# Side-chain changes in a minibinder for fumarate hydratase

The target is fumarate hydratase: MREIKYEEIVKSVKDMILYSATNLPKDAYKALEDAYKTEKSEVCKQVLKQILDNADIAANEARPLCQDTGLAVFFVKVGEDVKVVGGSLKKAINEGTEQGYKEGYLRASTCHWDTRANLKDEIGYNLPAVIHFDLVEGDVLDIEYAAKGGGSENVSRATVFAPAKGRKGIVEYVKQVISDAGPNPCPPLTVGVGIGGTFEKAVISSKHALFRELGSKNPDPVLESMEEELMVLLNNLGIGAMGMGGTNTVLGVHIEKNPCHIASLPVSVNVQCHSSRHMHIKL

The starting binder is: MELMRKQAKNPIIRRNVKMFLRKHKEGGVGEDSDFTEEDYKYDFLFQLAWFIFTLAVKKGVDVLN

All structures and binding effects here are computed predictions, and none has been tested by experiment.

## 1. E31I

When E31I is introduced, the predicted complex is much weaker. Glu31, in a binder loop, only brushes the target's Arg107, yet with isoleucine the binder has no reliable placement. Losing a negative charge near a basic residue may matter, but so faint a contact does not explain the size of the drop. The starting design remains the running best.

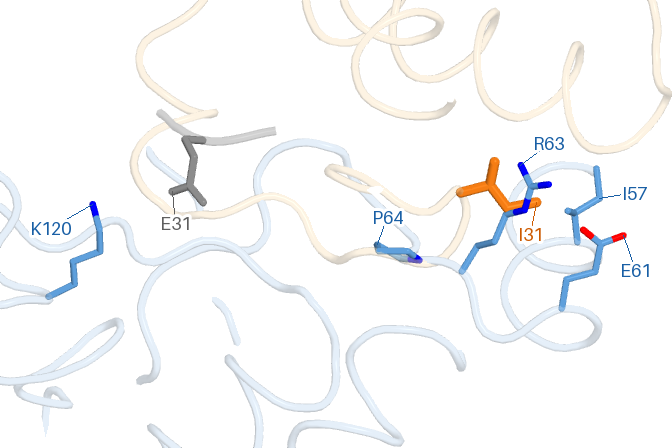
E31I laid onto the earlier pose, with the old side chain gray, the new one orange, and target residues including Arg63, Pro64 and Lys120 blue. Throughout, dashed lines are the polar contacts of just the one model drawn; a bond that most other predictions lack is treated as absent in the text.

## 2. F44H and F46V

Introducing F44H and F46V greatly increases the binder's predicted affinity. Both sit in helix 4 and keep their target partners: His44 lies against Pro183, and Val46 against Gln67. Elsewhere, binder Val29 gains contact with Gln67, while binder Tyr40 loses its hydrogen bond to target Arg107.

Smaller side chains may fit this partly polar surface better than phenyl rings, though neither mutation can be credited alone. This variant becomes the running best.

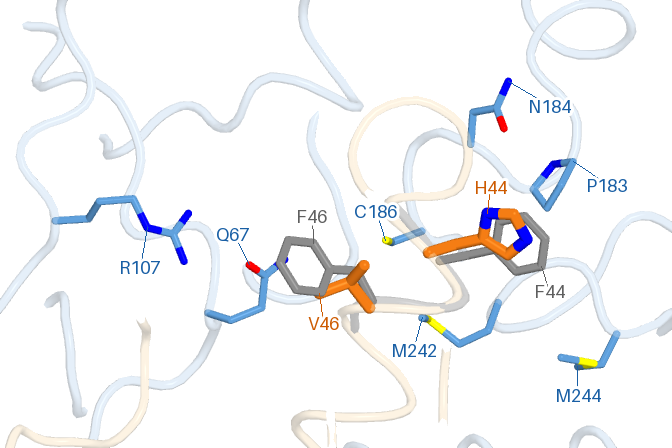
F44H and F46V, with target residues including Gln67, Pro183 and Asn184.

## 3. V46N and F51W

Together, V46N and F51W appear highly detrimental to modelled binding. In helix 4, Asn46 still touches target Gln67. Trp51 keeps the phenylalanine's contacts with the target's Ile51, Asn54, Met242 and His274, and also reaches Val47. The contacts alone do not explain the loss, but they show that touching more of the target is no guarantee of improvement. Neither mutation is kept.

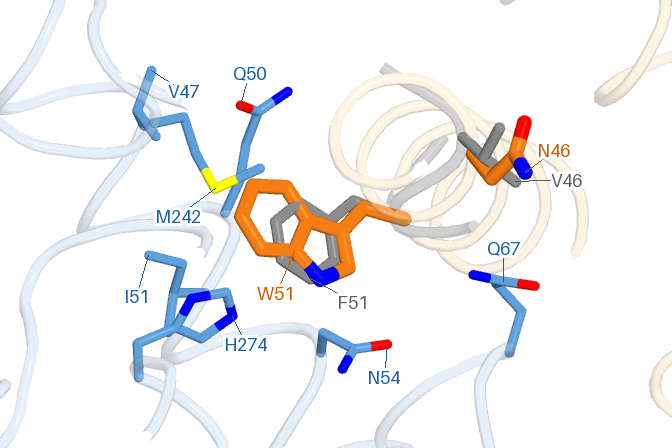
V46N and F51W, with target residues including Val47, Asn54, Gln67 and Met242.

## 4. E26L and W50V

With E26L and W50V, the complex is predicted to be far weaker, and its arrangement becomes uncertain. Glu26, in binder helix 2, only grazes target Tyr105. Trp50, in helix 4, does much more, hydrogen bonding to the target backbone at Pro64 and Leu65 and resting against Pro64, Cys66 and Gln67.

Valine has neither the broad ring nor its NH donor, so W50V is the likelier cause, although the pair leaves that unproven. The running best stands.

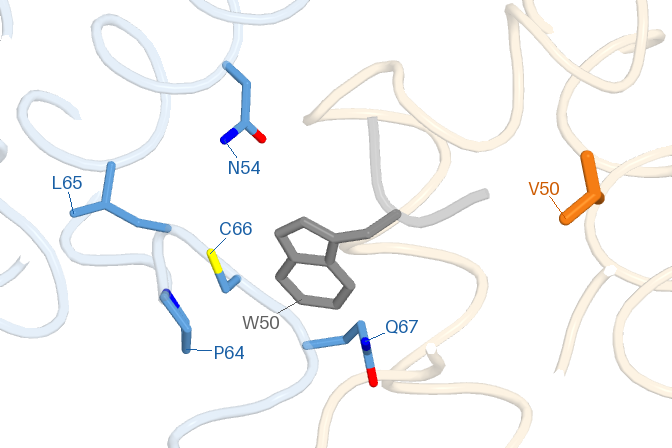
W50V laid onto the earlier pose, with target Asn54, Pro64, Leu65, Cys66 and Gln67.

## 5. Q7R and K58R

Introducing Q7R and K58R sharply decreases computed affinity. Arg7, in binder helix 1, retains the hydrogen bond to target Gln50. Arg58, in helix 4, retains the contact with target Ile57 and the salt bridge to Glu61.

The losses lie elsewhere: binder Val29 and Leu55 leave target Gln67 and Ile57, respectively. The bulkier arginines may shift how the binder sits. Both mutations are dropped.

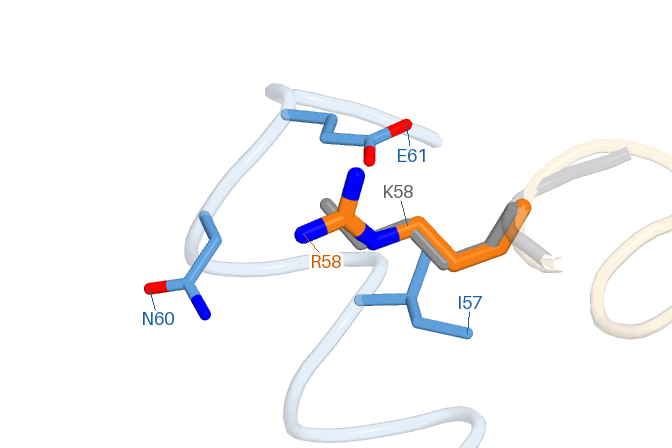
K58R, with target Ile57, Asn60 and Glu61.

## 6. L48F and W50D

The pair L48F and W50D appears severely detrimental to predicted binding, leaving no dependable bound structure. In helix 4 of the running best, Leu48 meets target Met242, and Trp50 lies along the target loop from Pro64 to Gln67.

Aspartate, like valine, cannot supply tryptophan's flat surface or hydrogen bond donor. That again points to Trp50, though crowding by Phe48 could contribute. The running best is unchanged.

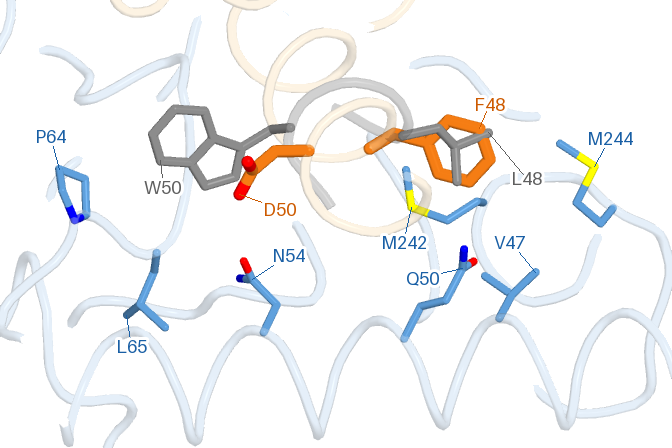
L48F and W50D laid onto the earlier pose, with target residues including Pro64, Leu65 and Met242.

## 7. D43P and F51I

When D43P and F51I are introduced into helix 4, the modelled complex is tighter. Binder Asp43 hydrogen bonds to target Gln67 but sits near the like charge of Asp68. Pro43 instead rests against target Gly151 and Asn184. The binder's new Ile51 touches target Gln50 and Asn54, giving up the ring's contacts with target Ile51, Met242 and His274. Binder Leu55 also loses target Ile57.

Relief of charge repulsion, a better fit at position 51, or both could account for the gain. Both mutations join the running best.

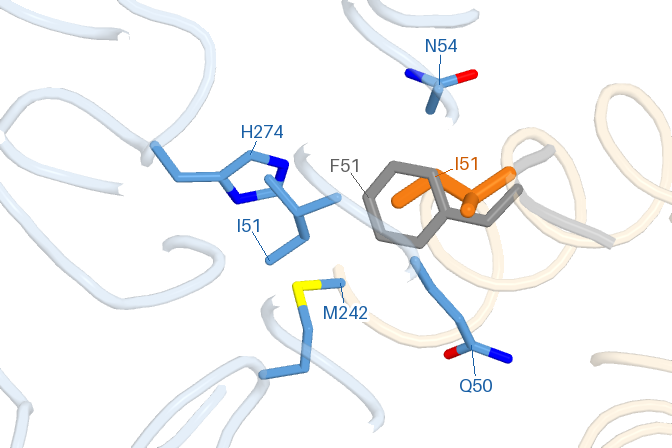
F51I, with target Gln50, Ile51, Asn54, Met242 and His274.

## 8. G30W and I51Y

Introducing G30W and I51Y decreases the expected affinity. In the binder loop, Trp30 replaces glycine's backbone hydrogen bond to target Arg107 with packing against Gln67 and Arg107. Neighbouring Val29 moves from target Pro64, Gln67 and Thr69 to Tyr105, and binder Asp32 gains a salt bridge to Arg107.

Binder Tyr51 reaches the target's Ile51, Asn54 and His274, hydrogen bonding to the histidine, but lacks isoleucine's contact with Gln50. Either ring may be too bulky, and neither is kept.

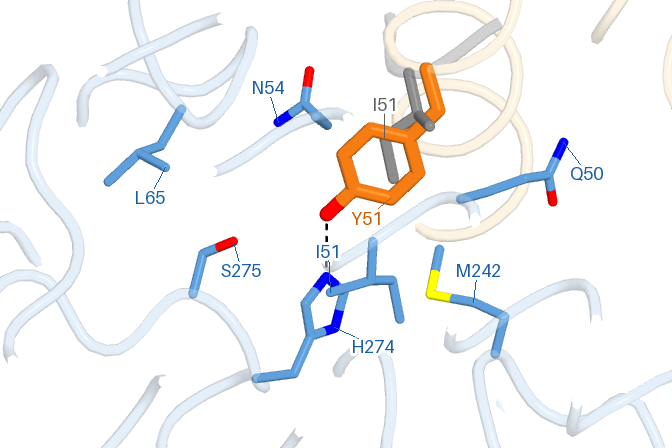
I51Y, with target residues including Gln50, Ile51, Asn54 and His274.

## 9. D32G and I51V

Together, D32G and I51V appear largely inconsequential for predicted binding. Binder Val51 touches target Gln50 and Asn54 just as isoleucine does. In the loop, Gly32 loses aspartate's hydrogen bond to target Asn118 and finds no lasting partner. Unless the effects cancel, that bond is dispensable and a smaller branched residue suffices at 51. The running best keeps Asp32 and Ile51.

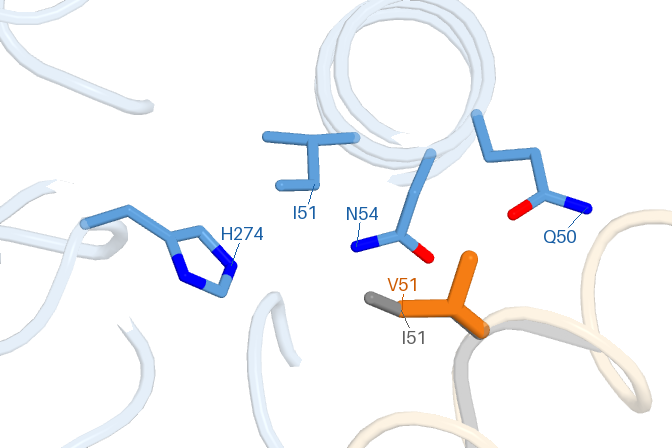
I51V, with target Gln50, Ile51, Asn54 and His274.

## 10. L55I

With L55I, the predicted complex is about as tight as before. At this helix 4 position, leucine and isoleucine both lie against target Gln50 and Asp53, suggesting that the side chain's branch point matters little here. Leu55 stays.

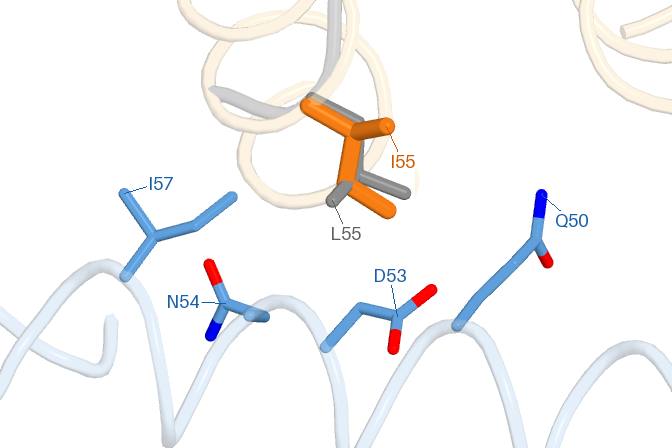
L55I, with target Gln50, Asp53, Asn54 and Ile57.

## 11. V29K and L55R

Introducing V29K and L55R lowers modelled affinity. Binder Val29 nestles among target Pro64, Gln67, Thr69 and Arg107, with a backbone hydrogen bond to the arginine, whereas Lys29 touches only Tyr105. Binder Arg55 trades leucine's packing for a salt bridge to target Asp53.

Binder Asp32 also gains a salt bridge to Arg107, but Gly30 loses its hydrogen bond there, and His44 loses target Asn184. The new charge pairs apparently do not repay these losses, and the running best holds.

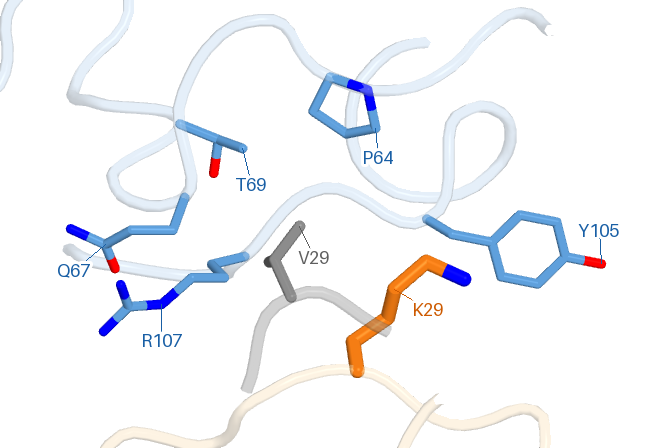
V29K, with target Pro64, Gln67, Thr69, Tyr105 and Arg107.

## 12. G30L

G30L appears beneficial to computed binding. The binder loop gives up glycine's backbone hydrogen bond to target Arg107, and Leu30 settles against Gln67 and Arg107. Binder Val29 shifts from target Pro64, Gln67 and Thr69 to Tyr105.

Here the gain belongs to a single mutation, plausibly because leucine covers the nonpolar stems of the target's polar side chains. Trp30 makes similar contacts in variant 8, so that loss may reflect its greater bulk or the accompanying I51Y. G30L is carried forward.

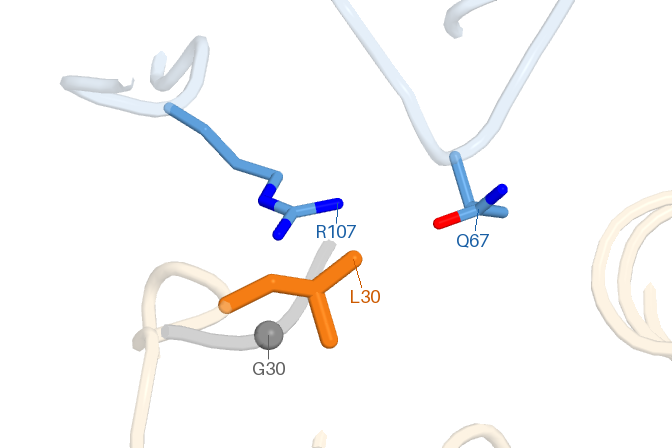
G30L, with target Gln67 and Arg107.

## 13. I51H and V57W

When I51H and V57W are introduced into helix 4, the predicted complex is weaker. Binder His51 keeps target Asn54 but exchanges Gln50 for Met242. Trp57 leans on target Arg63, which valine hardly reaches, and binder Phe53 joins it. The result fits a preference for branched aliphatic residues over rings at 51, although Trp57 could also be responsible. Neither mutation is retained.

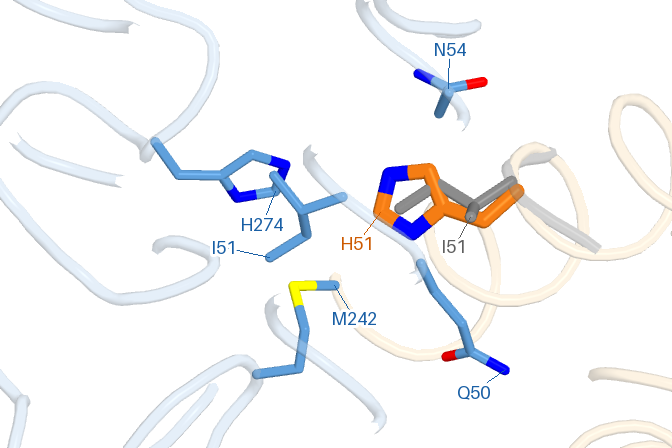
I51H, with target Gln50, Ile51, Asn54, Met242 and His274.

## 14. F20T and V46Y

Introducing F20T and V46Y greatly reduces predicted affinity. Phe20, in binder helix 2, touches target Gln67, while Thr20 has no stable contact. Binder Tyr46 still meets Gln67, but Leu30 no longer does. Binder Val29, Leu30 and Asp32 gain interactions with target Arg107, while Asp32 and His44 lose target Asn118 and Asn184, respectively.

The packing around Gln67 seems to come apart, whether from removing one ring, adding another, or both. This variant is set aside.

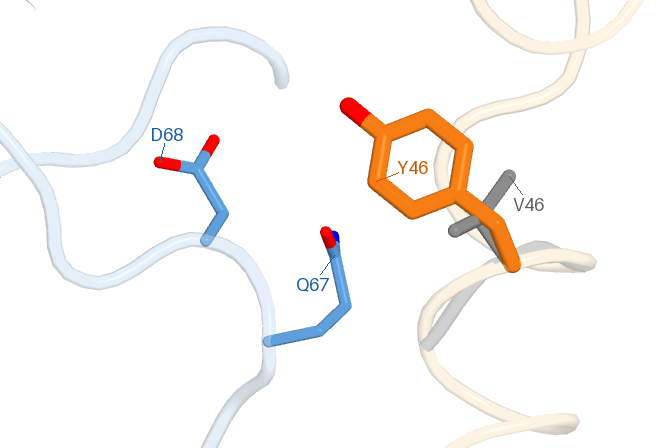
V46Y, with target Gln67 and Asp68.

## What this target wants from a binder

The overall best is variant 12, which carries G30L, D43P, F44H, F46V and F51I and is predicted to bind far better than the start: MELMRKQAKNPIIRRNVKMFLRKHKEGGVLEDSDFTEEDYKYPHLVQLAWIIFTLAVKKGVDVLN

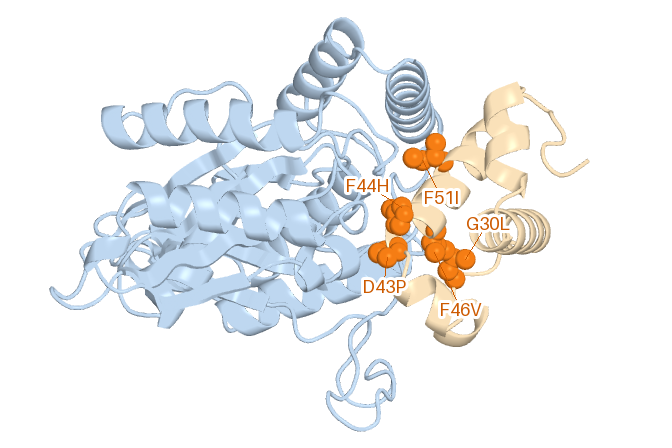
The final complex, with the target pale blue, the binder pale orange, and side chains that differ from the start as orange spheres.

The predictions favor a binder that grips the target loop from Pro64 to Gln67. Binder Gln47 and Trp50 hydrogen bond to its backbone, while Phe20, Leu30, Val46 and Trp50 surround Gln67. Gln47 is never varied, so its importance is inferred from contacts alone. Toward the edges, binder Gln7 hydrogen bonds to target Gln50, and binder Glu31 and Lys58 pair with target Lys120 and Glu61.

On the binder, the favored choices are leucine at 30, uncharged proline at 43, histidine at 44, and compact, branched hydrophobic residues at 46 and 51. Position 55 accepts leucine or isoleucine. Of the gains, only Leu30 is isolated.

The predictions argue against isoleucine at 31 and, on the less direct evidence of paired mutations, against removing Trp50 or Phe20, placing rings at 46 or 51, putting an acid beside target Asp68, or introducing the tested basic residues at 7, 29, 55 and 58. Overall, they favor well-fitted packing over added bulk or extra salt bridges.